# Side-chain edits in a nanobody designed against a bacterial UPF0235 protein

The target, UPF0235 protein A3G31_00635, had the sequence: MQKTLLKIKVTPRSSKNEVKELSDGVLRIRLTSPPTEGKANEHLVKFLAEIFNIKKSDIRIVSGFKSREKLVEISAKSIQIPTIKKV

The starting binder, a 126-residue nanobody, had the sequence: QVQLVESGGGSVQAGGSLRLSCAASGNTSSIFLMGWFRQAPGKEREGVAALIKSIGRTYYADSVKGRFTVSLDNAKNTVYLQMNSLKPEDTALYYCAALPAEDFYAVRVFGNYDYWGQGTQVTVSA

Folding the sequences together gives this model.
């Protein structure tokens, strides 16, 4: 099974849920959830499932449980990398 | 710059075991993924096993799960591939590969790596 690893930086307490790409090699994701790490993690997984159109069970945070910088494993057959454009 | 040198290849009969080693040198602190790939004659190169260096999480191709184990000795900057219950279809040139942390924000575990060893031959006879 193909696995994909994502380097993610989460910003909680944002006005909306969205994905941004930064030139520093990290996917920046804004979430409306509180900064509580358990809630932010749950919301991140739910949001990634929605944007990649995959099951939550296909998504695993493998590093950074207590950090805004996270490493996430996707266990889906294929995914498209977020299409948020950079200028 | 990262250099990778494999060793431990050889010939064994089916059911046998081999342990491959891959010594990393150079800017080894930058390494994010280390992996083993293999290429049999007339086939495309395929991923075999990999690990995330910082946390030790491992990945395996379905064809080798339960038979192969990848591990890391951080003190020696050496990754190992323990290959048990070898089959003739495991015959291939085995490569060690490494991917630095700053080369991705999204990467497939068995995708393209930046640094490659010269390869070590494993031959398994029936």
């Amino acid at each position: 099974m193909q696995k994909t690893l994502l380097k993610i930086k989460v910003t909680p307490r944002s006005s909306k849920n969205e994905v941004k790409e930064l030139s520093d090699g990290v996917l920046r994701i804004r979430l409306t959830s509180p900064p509580t790490e358990g809630k932010a993690n749950e919301h991140l997984v739910k949001f990634l499932a929605e944007i990649f159109n995959i099951k939550k069970s296909d998504i695993r945070i493998v590093s950074g449980f207590k950090s805004r910088e996270k490493l996430v494993e996707i266990s889906a057959k294929s995914i498209q990398i977020p299409t948020i454009k950079k200028v | 710059q990262v250099q990778l040198v494999e060793s431990g290849g050889g010939s064994v009969q089916a059911g046998g075991s081999l342990r491959l080693s891959c010594a990393a040198s150079g800017n080894t602190s930058s390494i994010f993924l280390m992996g083993w790939f293999r290429q049999a004659p007339g086939k495309e190169r395929e991923g075999v096993a990999a690990l995330i260096k910082s946390i030790g999480r491992t990945y395996y191709a379905d064809s080798v799960k339960g038979r192969f184990t990848v591990s890391l000795d951080n003190a020696k900057n050496t990754v190992y591939l323990q290959m048990n219950s070898l089959k003739p279809e495991d015959t291939a040139l085995y490569y060690c590969a490494a991917l630095p942390a700053e080369d991705f924000y999204a990467v497939r575990v068995f995708g393209n790596y930046d640094y490659w060893g010269q390869g070590t031959q494993v031959t398994v006879s029936a």

Residues are numbered sequentially along each chain, without an antibody numbering scheme. In the starting model, the binder's CDR3 lay along the target's first strand, forming backbone hydrogen bonds with Lys3, Leu5 and Lys7. CDR1 and CDR2 covered target Leu5 and Leu71, with CDR2 extending to Val62, Ser63 and Glu73.

All structures and binding effects described here, however plausible, were computed and not measured. Each mutant was made from, and compared with, the best design up to that point, called the baseline.

## 1. I55M, R57H and Y105H

In CDR2, Ile55 rested on target Val62 and Ser63, while Arg57 touched Val62 and formed a salt bridge with Glu73, close to the like-charged Arg60. In CDR3, Tyr105 lay against target Gly25, Val26 and Leu27.

Relative to the baseline, the predicted outcome was a loss. Met55 kept the old contacts, His57 traded the salt bridge for a hydrogen bond to target Arg60, and His105 retained only Gly25 of its three packing partners. The missing charge pair and the reduced packing were both plausible causes.

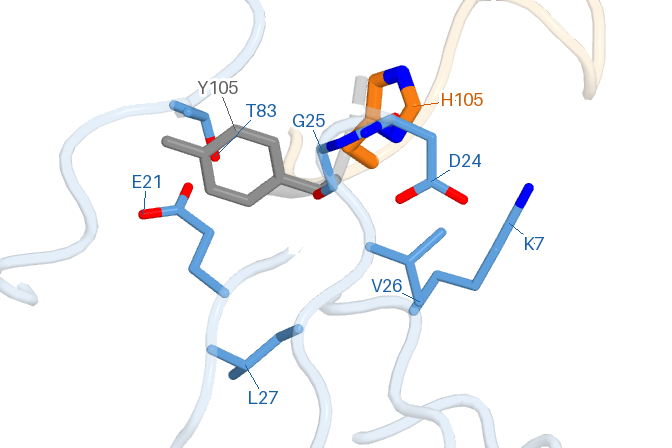
Y105H near target Gly25, Val26 and Leu27, with the old side chain gray, the new one orange and target residues blue. In every panel, a dashed line is a polar contact in that particular model; the text goes by what most predictions agree on, which may be fewer bonds.

## 2. A106I and V107T

Binder Ala106 touched only target Ile81, and Val107 paired its backbone with target Leu5.

This mutant was predicted to bind better and became the baseline. Ile106 reached target Thr4, Leu6 and Phe52 as well as Ile81, Thr107 preserved the pairing, and binder Phe110 gained contact with target Gln2. The larger side chain at 106 probably filled hydrophobic space, although the two edits were not separated.

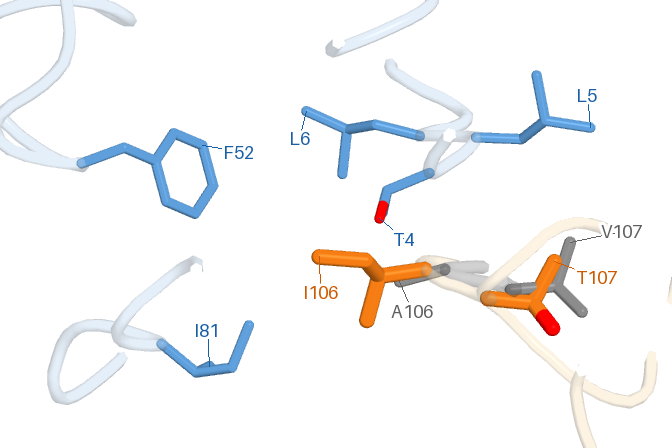
A106I and V107T with target Thr4, Leu5, Leu6, Phe52 and Ile81.

## 3. Y105L

In the new baseline, binder Tyr105 contacted target Glu21, Val26, Leu27 and Ile84, and its backbone bonded to Lys7.

The mutant was expected to show weaker binding. Leu105 kept the backbone bond and touched target Gly25, Val26 and Leu27, but no longer reached Glu21 or Ile84. Binder Ile106 also lost target Phe52. Hydrophobicity without reach seemed insufficient here.

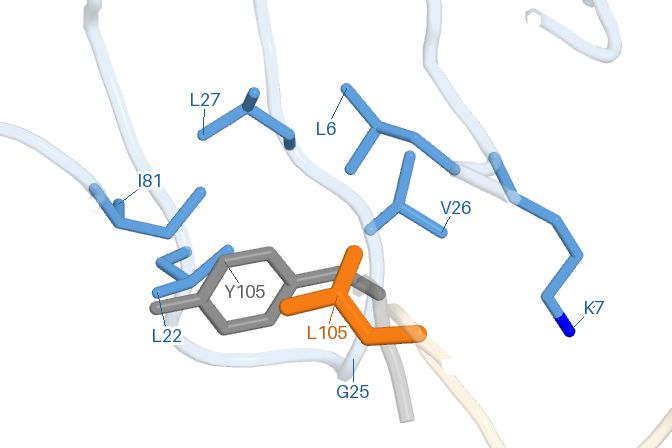
Y105L beside target Gly25, Val26 and Leu27.

## 4. I55T and Y59P

Binder Ile55 covered target Val62 and Ser63. Tyr59 lay against target Lys3 and Glu73, hydrogen-bonding to the latter.

The computed outcome was a large loss. The complex could not be modelled reliably, so no new contacts could be assigned. Proline lacks a backbone NH and may have distorted the strand bordering CDR2, while threonine offers less nonpolar surface than isoleucine.

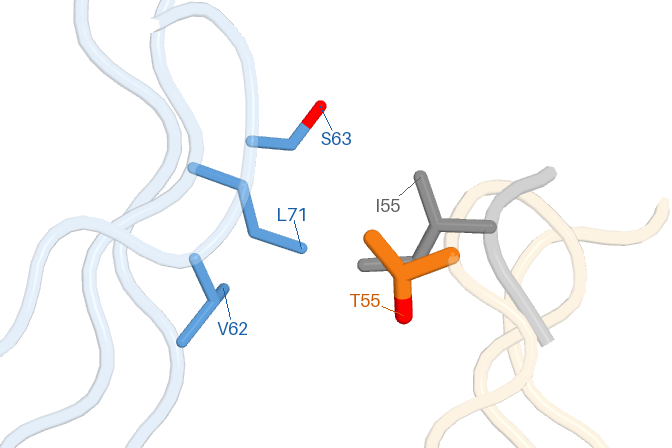
I55T with target Val62, Ser63 and Leu71.

## 5. Y105W

This edit again replaced binder Tyr105, which touched target Glu21, Val26, Leu27 and Ile84.

The mutant was predicted to bind more strongly and was carried forward. Trp105 kept the backbone bond to target Lys7 and contacted Leu22, Gly25, Val26, Leu27, Phe52, Ile81 and Ile84, while binder Ile106 gave up Phe52. The broad indole appeared to span a hydrophobic pocket that tyrosine had only partly occupied.

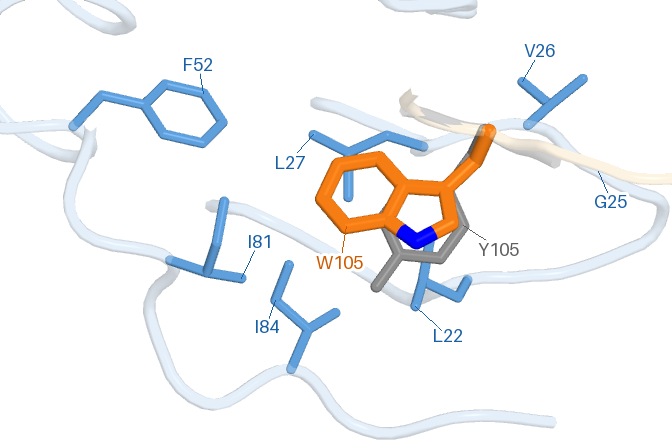
Y105W among target Leu22, Leu27, Phe52, Ile81 and Ile84.

## 6. W105F and T107I

Binder Trp105 occupied that pocket, and Thr107 paired its backbone with target Leu5.

Binding was expected to be far weaker than the baseline's. Both positions kept their backbone bonds, but Phe105 touched only target Leu22, Val26 and Leu27. Binder Phe104 also stopped packing against target Lys7, and Ile106 against Thr4. The smaller ring probably left space unfilled; this mutant alone could not reveal the share of Ile107.

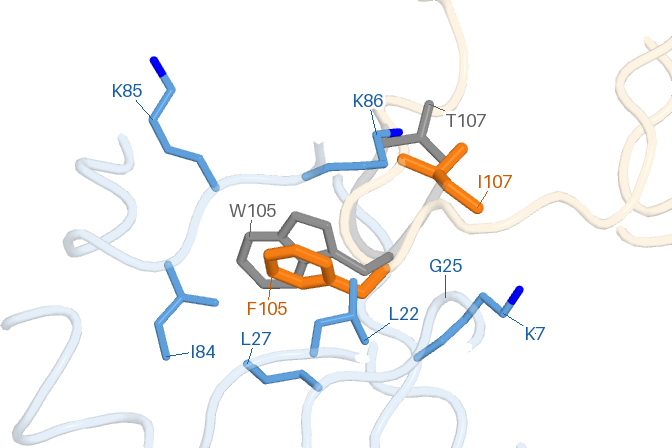
W105F and T107I with target Lys7, Leu22, Leu27 and Ile84.

## 7. I106T

Binder Ile106 sat against target Thr4 and Leu6.

Against the baseline, the modelled result was a loss. Thr106 formed a hydrogen bond to the backbone of target Leu5 but gave up both packing contacts. The new polar interaction apparently did not repay the lost nonpolar burial.

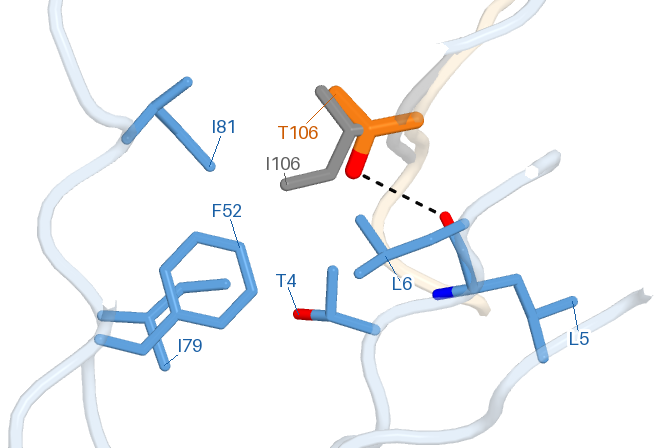
I106T near target Thr4, Leu5 and Leu6.

## 8. E102R and G111A

Binder Glu102 only grazed target Lys7, and the backbone of Gly111 bonded to target Gln2.

This mutant was predicted to bind about as well as the baseline, which was retained. Arg102 remained marginal to target Lys7, and Ala111 merely brushed Gln2. Both positions seemed peripheral, since a charge reversal and a lost hydrogen bond together made little difference.

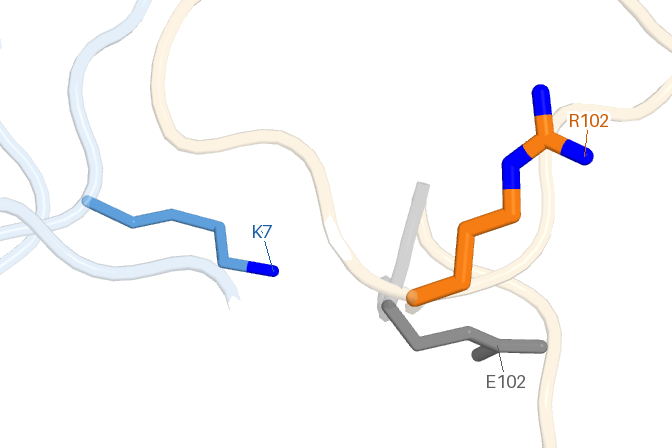
E102R beside target Lys7.

## 9. L33I and W105H

In CDR1, Leu33 rested on target Leu5, while Trp105 in CDR3 filled the pocket around target Leu27.

The mutant was expected to show much weaker binding. Ile33 scarcely reached target Leu5, and His105 packed only against Gly25, though its backbone bond survived. The small, polar imidazole was probably a poor match for the pocket, but the edit at 33 may have contributed.

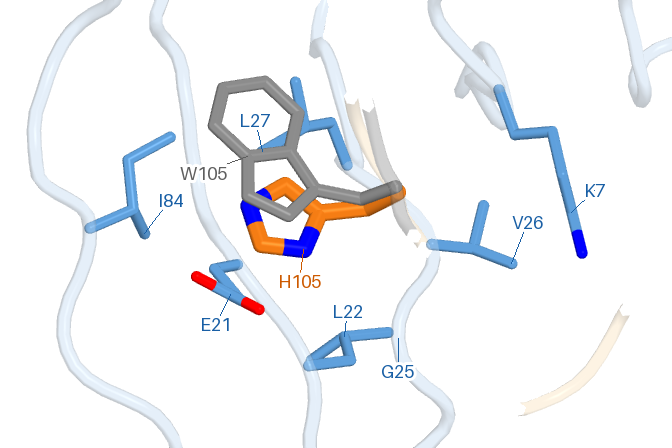
W105H with target Leu22, Gly25, Val26 and Leu27.

## 10. I106V

This edit removed one carbon from binder Ile106, the neighbour of target Thr4 and Leu6.

The predicted effect on binding was a loss. Val106 kept target Leu6 but no longer touched Thr4. Because valine is also nonpolar and β-branched, the result suggested that isoleucine's length mattered.

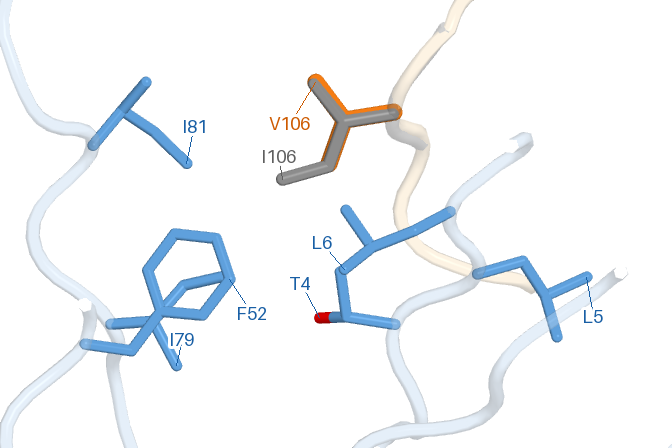
I106V near target Thr4 and Leu6.

## 11. W105F

Here phenylalanine was the only edit, replacing the binder tryptophan that stretched from target Leu22 to Phe52, Ile81 and Ile84.

The mutant was predicted to bind less well. Phe105 touched target Leu22, Gly25 and Val26 but missed the rest of the pocket, so aromaticity alone seemed inadequate. The predicted loss was smaller than in mutant 6, implying that T107I had added a penalty there.

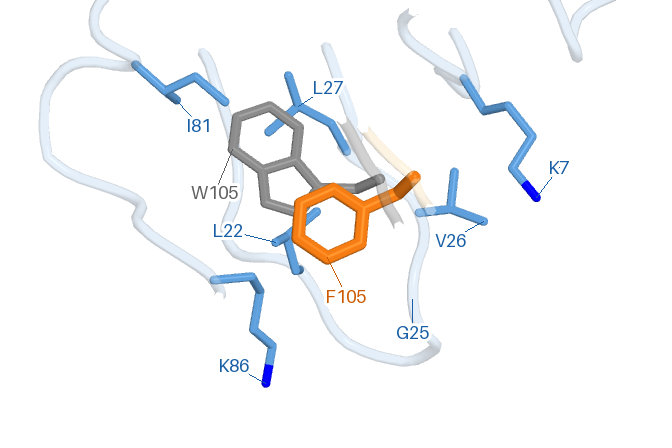
W105F with target Leu22, Gly25, Val26, Leu27 and Ile81.

## 12. Y59W and W105L

Binder Tyr59 contacted target Lys3 and Glu73, and Trp105 occupied the hydrophobic pocket.

Binding was expected to fall far below the baseline's. Trp59 kept the old interactions and added target Leu5, but binder Ile52 lost target Leu5 and Leu71, and Ile55 lost Ser63. Leu105 touched target Leu6, Leu22 and Gly25 to Leu27 without reaching Phe52, Ile81 or Ile84. A displaced CDR2 and an underfilled pocket may both have been responsible.

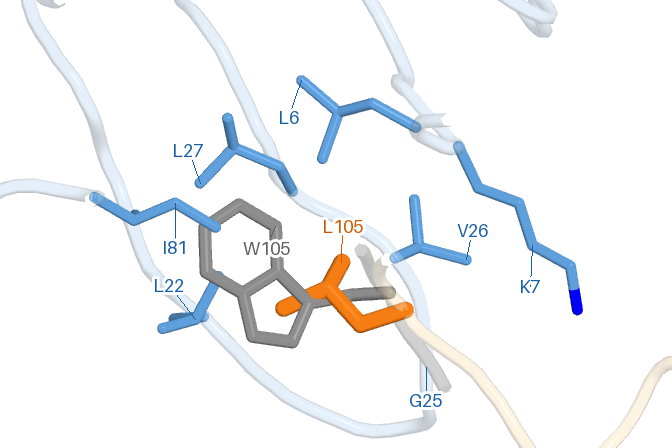
W105L among target Leu6, Leu22, Val26 and Leu27.

## 13. W105F, R108S and N112E

Besides Trp105 in the pocket, these edits replaced binder Arg108, which lay against target Gln2, and Asn112, which made no consistent contact.

The computed outcome was a large loss. Phe105 packed as in mutant 11, Ser108 hydrogen-bonded to target Gln2, and Glu112 stayed clear of the target. Binder Phe110 lost its hold on Gln2. As the predicted loss exceeded that of W105F alone, one or both added edits had probably loosened this end of CDR3.

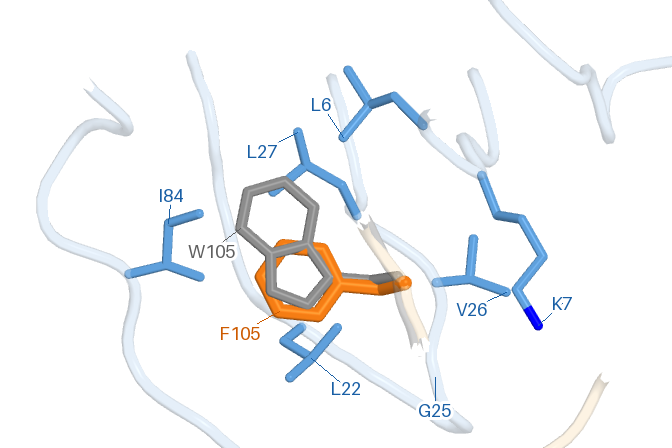
W105F with target Leu6, Leu22, Gly25, Val26 and Leu27.

## 14. E102Y

Binder Glu102 lay at the fringe of the interface, just touching target Lys7.

The mutant was predicted to bind about the same, and the baseline stood. Tyr102 made equally little contact, although binder Trp105 no longer touched target Phe52. The side chain at 102 presumably faced mostly solvent.

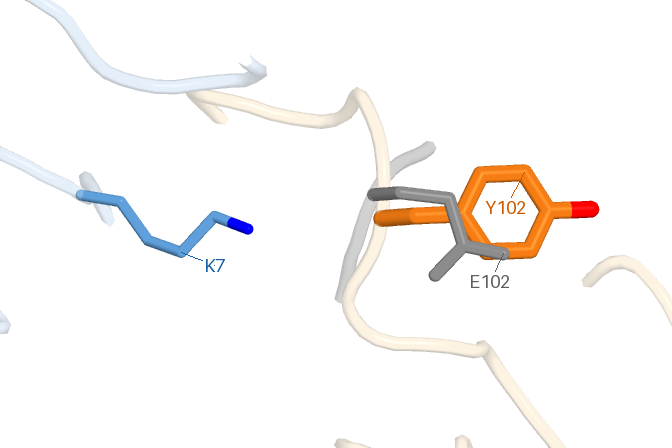
E102Y beside target Lys7.

## 15. L33W

Binder Leu33 packed against target Leu5, as did binder Ile52 and Val109.

This mutant was expected to show weaker binding. Trp33 still touched target Leu5, but Val109 lost that contact and Ile52 lost target Leu71. The indole probably crowded its neighbours on an already covered patch.

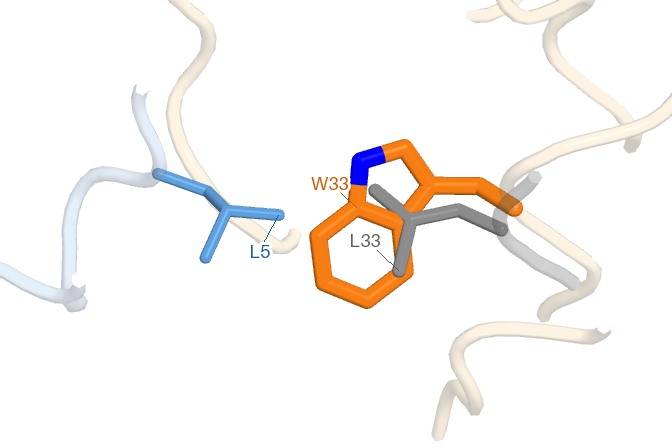
L33W against target Leu5.

## 16. E102R, D103A and F104I

Binder Glu102 skimmed target Lys7, Asp103 had no stable partner, and Phe104 both packed against Lys7 and bonded to it through the backbone.

The predicted outcome was a gain, and the mutant became the baseline. The backbones of Arg102 and Ile104 bonded to target Lys7, while that of Ala101 no longer did, and Ala103 touched target Asp24. Trp105 exchanged target Leu22 for Glu21 and gained a backbone bond with Gly25. Removing an acid near target Asp24 may have let the loop settle closer. The earlier indifference of position 102 pointed towards 103 or 104, but no edit was isolated.

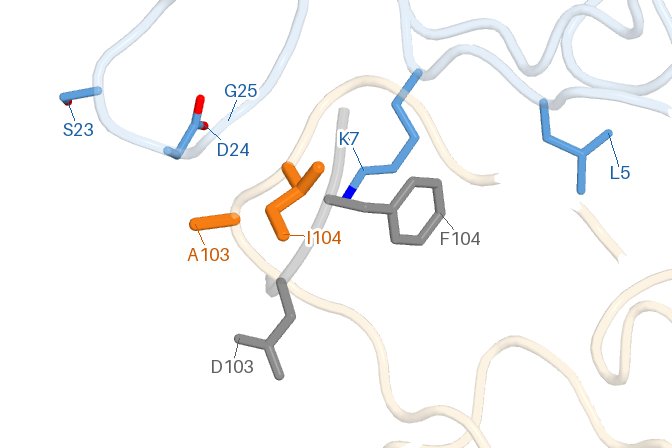
F104I and D103A with target Lys7, Asp24 and Gly25.

## The final design

Mutant 16 was the best design overall, with the sequence: QVQLVESGGGSVQAGGSLRLSCAASGNTSSIFLMGWFRQAPGKEREGVAALIKSIGRTYYADSVKGRFTVSLDNAKNTVYLQMNSLKPEDTALYYCAALPARAIWITRVFGNYDYWGQGTQVTVSA

It carried E102R, D103A, F104I, Y105W, A106I and V107T, all in CDR3. Its interface was modelled with confidence, and it was predicted to bind far better than the starting nanobody.

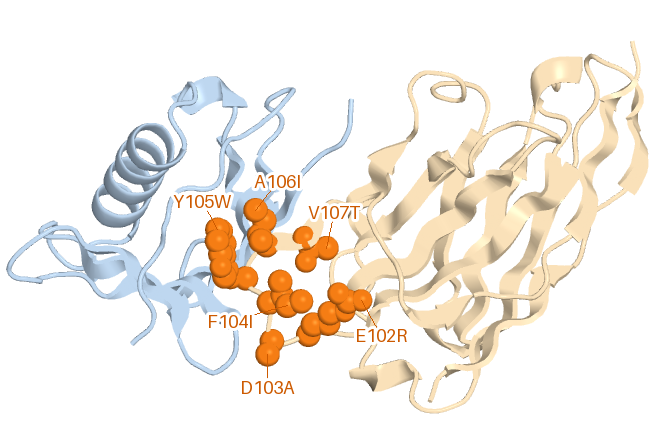
The final complex, with the target pale blue, the binder pale orange and the side chains differing from the start as orange spheres.

## What the target asked of a binder

The predictions favored a CDR3 whose backbone at 105, 107 and 109 paired with target Lys7, Leu5 and Lys3, anchored by two hydrophobic side chains. Position 105 did best with tryptophan, which reached target Leu27, Phe52, Ile81 and Ile84; every smaller residue tried fared worse. Position 106 preferred isoleucine, against target Thr4 and Leu6, to valine or threonine.

Position 102 tolerated varied chemistry. Alanine at 103, isoleucine at 104 and threonine at 107 were favored only in combination with other edits. Isoleucine at 107 and the R108S and N112E pair appeared best avoided.

In CDR1 and CDR2, the models favored the starting residues: a moderately sized leucine at 33 over target Leu5, nonpolar contacts from 32, 52 and 55, and Arg57 and Tyr59 engaging target Glu73. Tryptophan at 33 was disfavored, as was every combination that altered CDR2. Added bulk was predicted to help where the target offered unfilled hydrophobic space, and to hinder where it displaced existing contacts.